The target is a VRR-NUC domain-containing protein.

Target sequence: MNEKMVMSEHEIQKQIMRALSLNRCTVYRANVGKIFTQDGRMFDTGLPVGFPDLVGYRWSDNKIFFVEVKTKTGQLSPKQIIFHQHLMETNTIHGVARSTNDALKIVKGGLVGYGYPV

Starting minibinder sequence: MKVDLDEVFKKFLKLFGDDDASDKDYEKFEKQLKEYLKTDNESTRKVIKALYKVFKYLKKIKKQ

In silico complex, binder last:
């Protein structure tokens, strides 16, 4: 992934995390990529393909949520769709966010499956 | 019992990101989640319970 593509989606992700944190949520980034330790070991933190980018919970009712971050034209992979289907079965708050407004709508509105194909 | 949710989520994400994680690693973390369900803090217990459901699902699909 070139830096231009990473910065665009990465910037959207940063904005979403900031917005959620300011709106009574705790949020974690799930896919941090590769990390090098001080002793030079590489640690691959890549979660299973299809796992959403962000996971957290709302302070108001402690419900867990998942947010997949995409650019305006970003497409969902088959594995992302399969993970979403599991979240549908458990009625878990989740959706695809292409902006901070999307993320706030999903999380604050308690939406299930927002932005995923039927 | 005092539960550090930040450390719990970090361990969770590290475990599933590690292709070399053993069945014993998964069993150890599952035991920890079950112990954390004994916490007096209702808010913390709710988060742990929800995370545990996702854990069981992910554990199941990684076996396949």

Every structure and outcome here is computed, and none comes from a binding measurement.

## Mutant 1

Phe9, in the binder's first helix, packs against target Tyr28, Val55 and Tyr57. What does p.Phe9Leu do?

It is predicted to impair binding, and the starting design stays. The mutant cannot be placed reliably on the target. Leucine is hydrophobic too, but probably cannot cover these strand residues as a broad aromatic ring does.

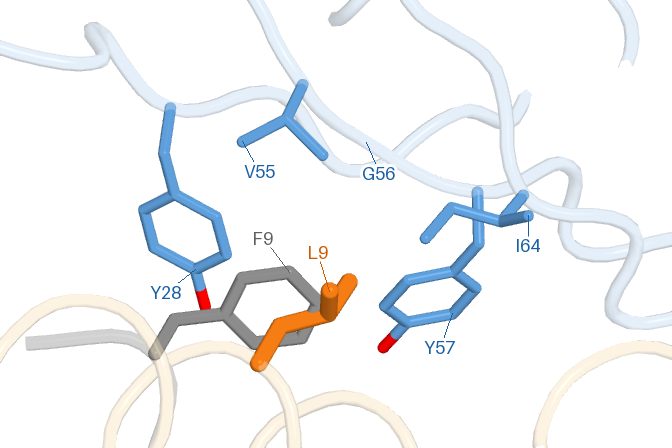
Binder p.Phe9Leu is shown with the old side chain gray, the new one orange, and target residues, including Tyr28, Val55 and Tyr57, blue. Dashes in these pictures mark polar contacts in a single prediction; the text counts only contacts that most of the models share.

## Mutant 2

Binder Phe16, also in helix 1, rests on target Leu47. How does p.Phe16Tyr fare?

Predicted binding is essentially unchanged, so the mutation is not kept. Tyrosine retains the contact with target Leu47 and also reaches Ala30 and Pro48. The site seems to tolerate the hydroxyl, but extra contacts need not mean a better design.

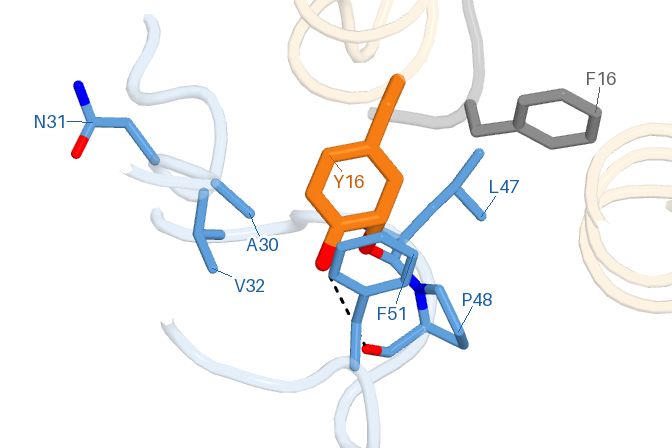
Binder p.Phe16Tyr is shown with target Ala30, Leu47, Pro48 and their neighbours.

## Mutant 3

Binder Asp6 in helix 1 lies against target Tyr28, while binder Val47 in helix 3 meets target Tyr57 and Asn62. What follows from p.Asp6Ser with p.Val47Gln?

The pair is expected to reduce affinity and is dropped. No dependable bound arrangement emerges. Serine shortens one side chain and removes its charge, while glutamine makes the other longer and polar; this mutant cannot separate their effects.

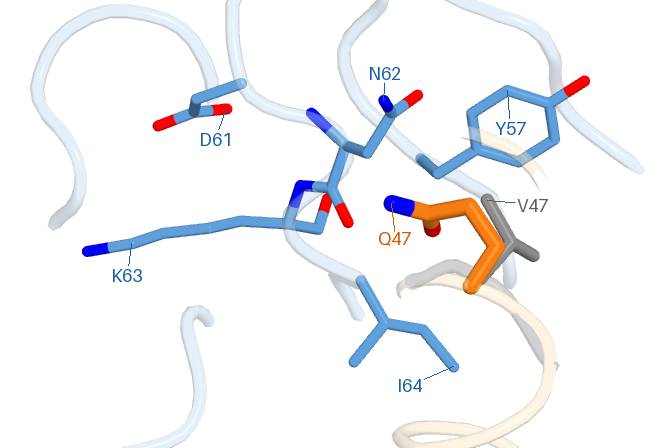
Binder p.Val47Gln is overlaid on the earlier design's pose, near target Tyr57, Asn62 and Ile64.

## Mutant 4

Binder Asp6 sets a small, charged side chain beside target Tyr28. What happens with the hydrophobic replacement p.Asp6Leu?

The result is a predicted loss, and aspartate stays. The new contacts are uncertain. Leucine has a broadly similar branched shape, which suggests that aspartate's polarity or charge matters here.

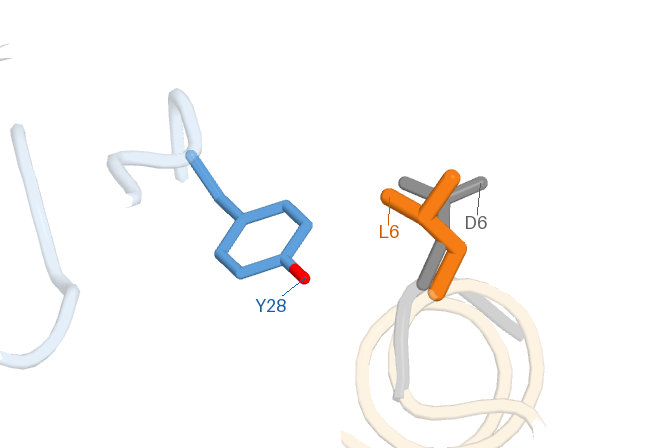
Binder p.Asp6Leu is laid onto the earlier design's pose beside target Tyr28.

## Mutant 5

Binder Phe12 in helix 1 contacts target Phe51, and binder Val47 contacts target Tyr57 and Asn62. How do p.Phe12Thr and p.Val47Phe fare together?

They are predicted to impair binding, and neither is kept. The binder finds no convincing position. Threonine may give up aromatic packing on the target loop, phenylalanine may crowd the valine's site, or both.

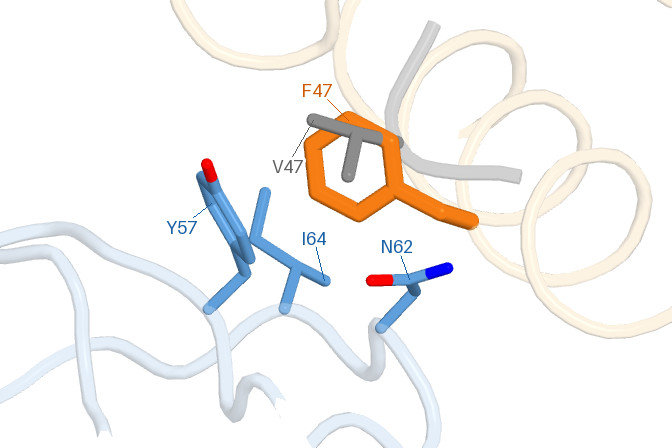
Binder p.Val47Phe is shown with target Tyr57, Asn62 and Ile64.

## Mutant 6

Binder Asp6 neighbours the aromatic target residue Tyr28. What is the effect of p.Asp6Phe?

Affinity is expected to fall, so the starting design stands. With no trustworthy model of the complex, there is no evidence that the rings stack. As with leucine, a hydrophobic side chain seems a poor substitute for the carboxylate.

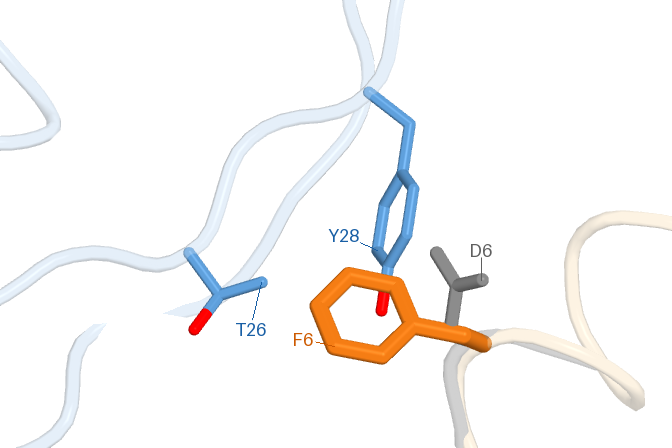
Binder p.Asp6Phe is overlaid on the earlier design's pose, with target Thr26 and Tyr28.

## Mutant 7

Binder Lys53 sits in helix 3 and makes no lasting contact with the target. What does p.Lys53Pro do?

It is predicted to improve binding, and this mutant becomes the best design so far. Pro53 only grazes target His86, but binder Ile61 gains a contact with target Pro48. Proline lacks a backbone hydrogen-bond donor and often disrupts helices. Here it may bend helix 3 so that its far end sits better against the target loop.

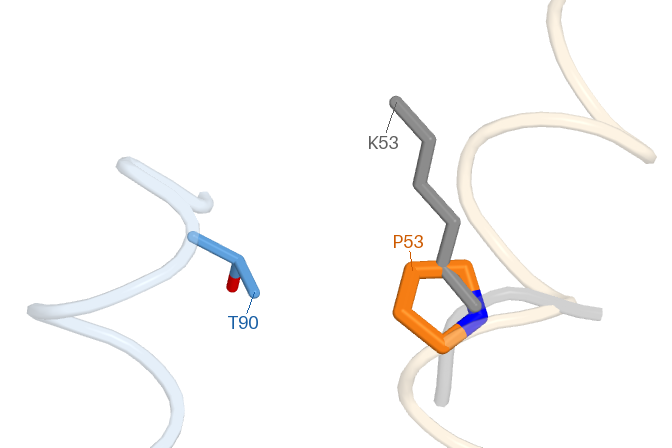
Binder p.Lys53Pro is shown near target Thr90.

## Mutant 8

In the binder carrying Pro53, Val47 still rests against target Tyr57 and Asn62. What does p.Val47Gln do alone?

It brings a large predicted loss and is discarded. The mutant has no well-defined placement on the target. Glutamine is thus harmful by itself in this background, probably because the site suits a compact, nonpolar side chain.

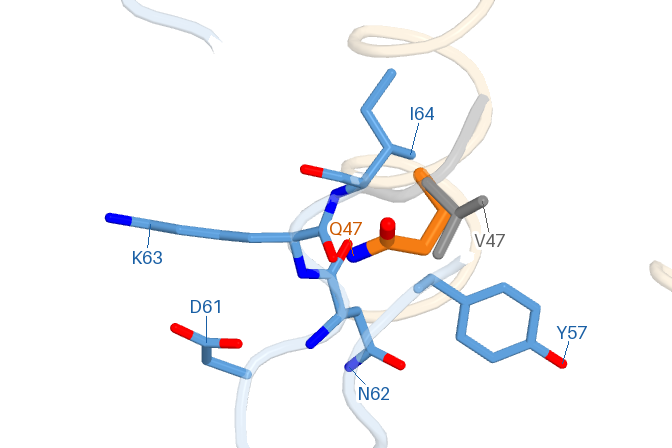
Binder p.Val47Gln is superimposed on the earlier design's pose, beside target Tyr57, Asn62 and Ile64.

## Mutant 9

Binder Lys10, in helix 1, has no consistent partner on the target. How does p.Lys10Gln fare?

It is expected to enhance affinity and joins Pro53 in the best design so far. Gln10 has no consistent partner either, so the contacts do not explain the gain. Removing a positive charge from a lysine-rich helix might help indirectly.

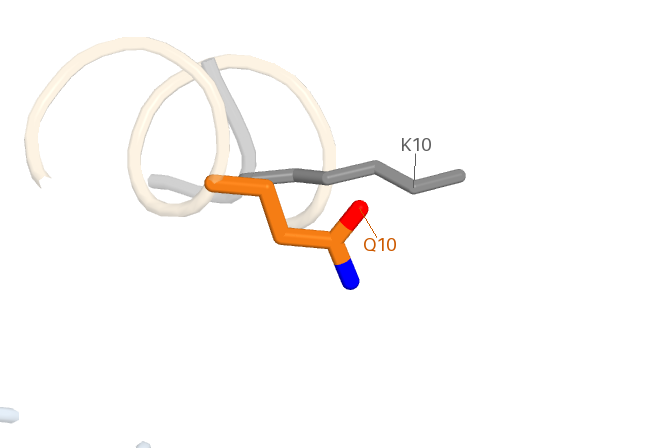
Binder p.Lys10Gln is shown with no target residue close enough to draw.

## Mutant 10

With Gln10 and Pro53 in the binder, Val47 keeps its contacts with target Tyr57 and Asn62. What does p.Val47Gln do in this setting?

Once more it is predicted to impair binding severely, and valine stays. The bound arrangement is again unresolved. The benefit of Gln10 apparently cannot offset a long, polar side chain at this packing site.

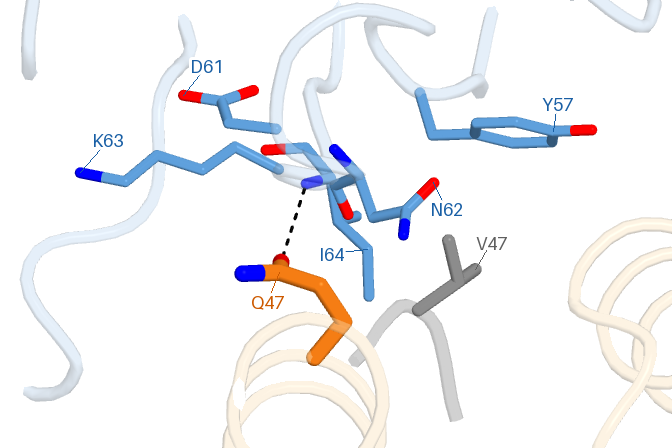
Binder p.Val47Gln is shown with target Tyr57 and Asp61 through Ile64.

## Mutant 11

Binder Lys11 in helix 1 makes no stable target contact, whereas binder Leu58 in helix 3 nestles against target Pro48, Phe51 and Phe83. What comes of p.Lys11Arg with p.Leu58Ala?

The pair gives a predicted loss and is not carried forward. Arg11 still has no regular partner, and Ala58 merely brushes target Phe83. Lost hydrophobic packing is a plausible cause, although neither mutation is tested alone.

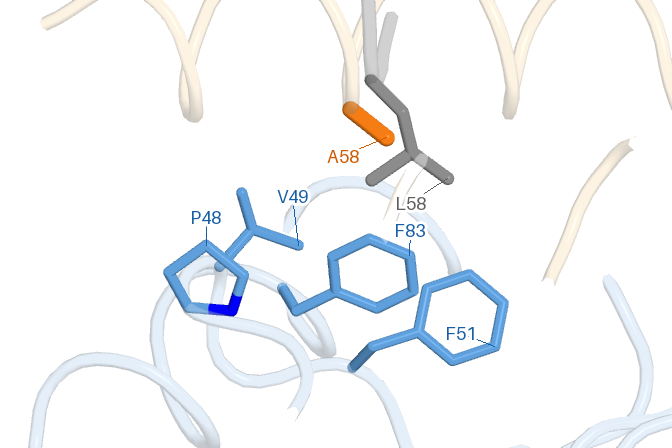
Binder p.Leu58Ala is shown with target Pro48, Val49, Phe51 and Phe83.

## Mutant 12

Binder Gly17 in helix 1 lightly touches target Thr45 and Leu47, and binder Val47 lies on target Tyr57 and Asn62. How do p.Gly17Ile and p.Val47Thr fare?

They are expected to reduce affinity sharply, and both are dropped. Where the mutant would sit is unclear. Threonine keeps valine's shape but swaps a methyl for a hydroxyl, while isoleucine adds bulk where there was no side chain. Either could be responsible.

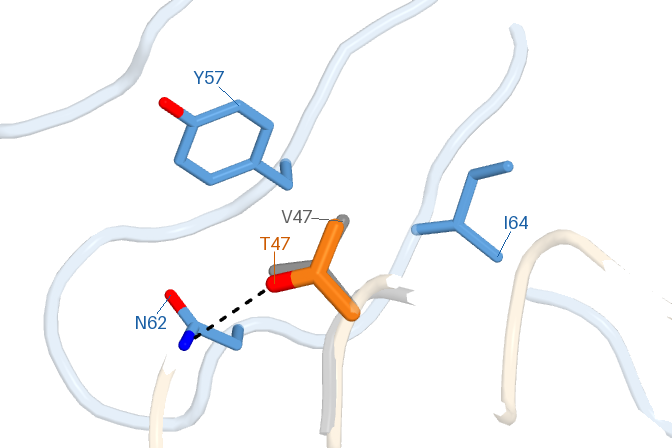
Binder p.Val47Thr is shown beside target Tyr57, Asn62 and Ile64.

## Mutant 13

Binder Phe9 still spans target Tyr28, Val55 and Tyr57. What does p.Phe9Leu do now that the binder carries Gln10 and Pro53?

The predicted loss is large, and the best design so far is unchanged. No reliable complex forms in the model. Seeing a loss in both backgrounds strengthens the inference that this patch needs the ring.

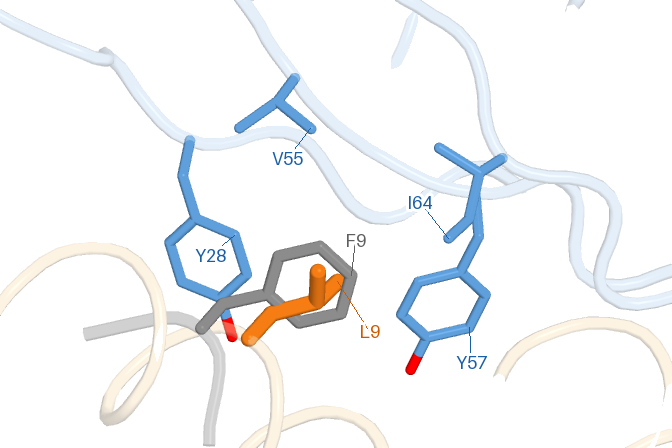
Binder p.Phe9Leu is shown with target Tyr28, Val55, Tyr57 and Ile64.

## Mutant 14

Binder Val47 contacts target Tyr57 and Asn62, and the binder's own Tyr57, in helix 3, contacts target Phe83 and His86. What follows from p.Val47Tyr with p.Tyr57Thr?

Together they are predicted to impair binding greatly and are set aside. Their new contacts cannot be assigned. A ring may be too large at binder position 47, and threonine too short at position 57 to reach the target helix, but the effects are not separated.

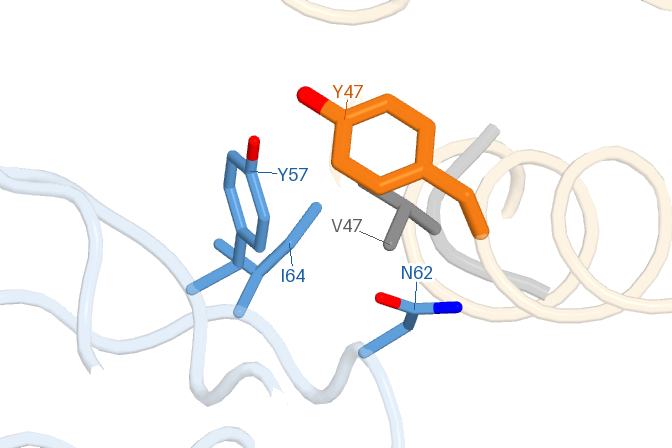
Binder p.Val47Tyr is shown with target Tyr57, Asn62 and Ile64.

## Mutant 15

Binder Leu5, early in helix 1, leans on target Tyr57. What is the effect of p.Leu5Phe?

Expected affinity drops steeply, so leucine stays. The mutant's position on the target is uncertain. A larger, rigid ring may not fit beside target Tyr57, which binder Phe9 and Val47 also contact.

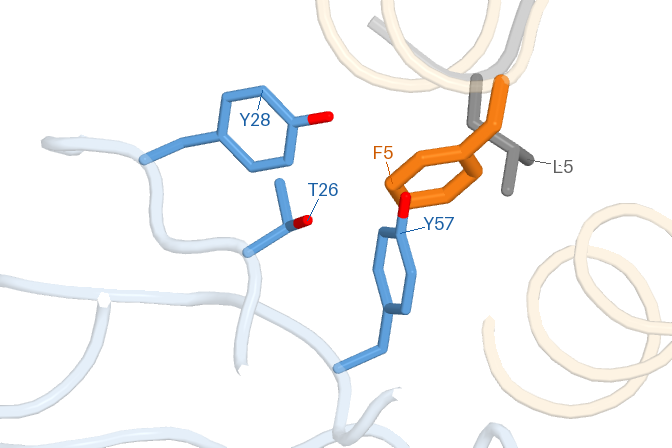
Binder p.Leu5Phe is laid onto the earlier design's pose, with target Thr26, Tyr28 and Tyr57.

## Mutant 16

Binder Phe9 covers target Tyr28, Val55 and Tyr57. How does p.Phe9Ile fare?

It gives a large predicted loss and is rejected. No credible bound structure results. Isoleucine branches closer to the backbone than leucine, yet both fall short, suggesting that phenylalanine's size and flat face matter beyond hydrophobicity.

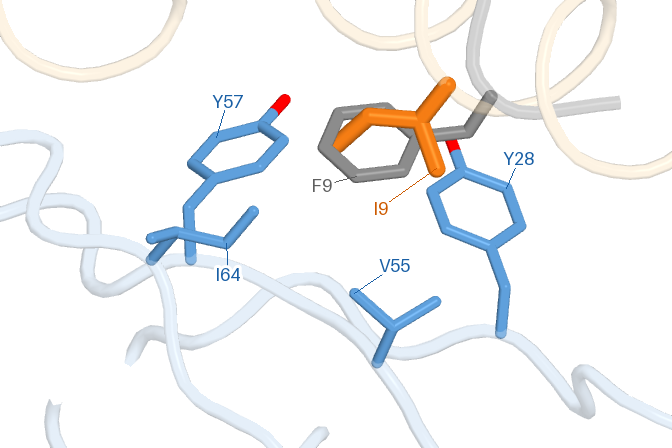
Binder p.Phe9Ile is shown with target Tyr28, Val55, Tyr57 and Ile64.

## Mutant 17

Binder Gly17 skims target Thr45 and Leu47, and binder Val54 in helix 3 sits against target Phe66. What do p.Gly17Arg and p.Val54Thr do together?

They are predicted to improve binding greatly, and both are kept. Arg17 hydrogen-bonds to the backbone of target Arg29 and lies against Val32. Thr54 retains target Phe66, adds Phe83 and hydrogen-bonds to His86. Arginine's length probably lets it reach a backbone partner, while threonine offers a hydroxyl within a valine-like shape. Neither is tested alone, so the credit belongs to the pair.

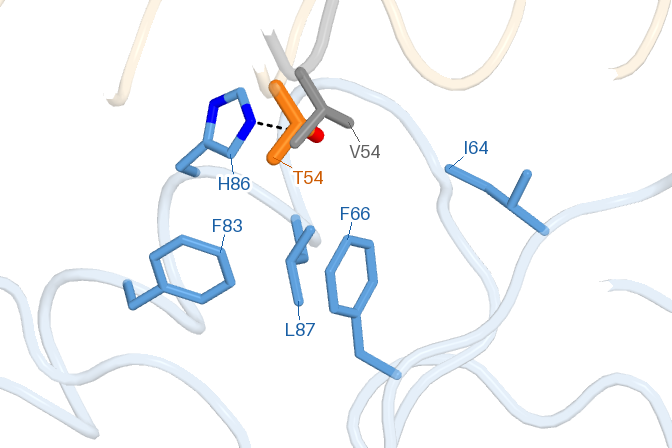
Binder p.Val54Thr is shown among target residues including Phe66, Phe83 and His86.

## The resulting design

Mutant 17 is the best overall, with a large predicted gain over the start. It carries p.Lys10Gln, p.Gly17Arg, p.Lys53Pro and p.Val54Thr.

Final sequence: MKVDLDEVFQKFLKLFRDDDASDKDYEKFEKQLKEYLKTDNESTRKVIKALYPTFKYLKKIKKQ

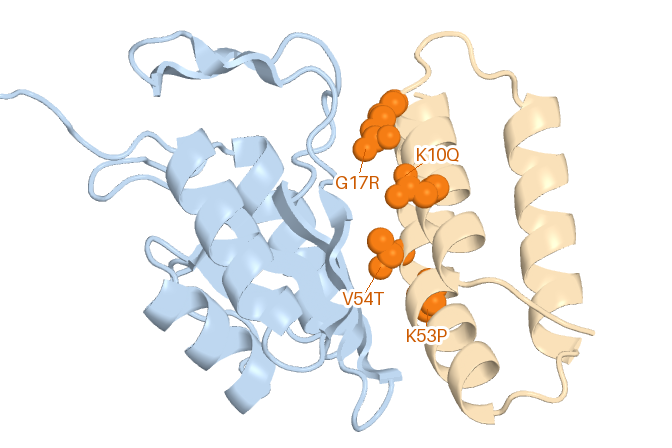
The whole final complex is shown with the target pale blue, the binder pale orange, and side chains that differ from the start as orange spheres.

## What this target wants

On binder helix 1, the predictions favor an aromatic Phe9 across target Tyr28, Val55 and Tyr57, flanked by Leu5 and a polar Asp6, which hydrogen-bonds to target Tyr28 in the final model. They disfavor leucine or isoleucine at binder position 9, phenylalanine at 5, and leucine or phenylalanine at 6. Binder Phe12 and Leu13 extend the hydrophobic surface to target Phe51.

On binder helix 3, they favor a compact, nonpolar Val47 against target Tyr57 and Asn62. Glutamine there is unfavorable alone, and threonine, phenylalanine and tyrosine each appear only in losing pairs. Binder Tyr57 and Leu58 supply bulk around target Phe83. Mutants that shrink either, or binder Phe12, show predicted losses, though each carries a second mutation.

Around this core, the predictions favor binder Arg17 and Thr54 together, side chains that both pack and hydrogen-bond. They also favor Gln10 and Pro53, whose benefits appear indirect and may not transfer to another binder scaffold.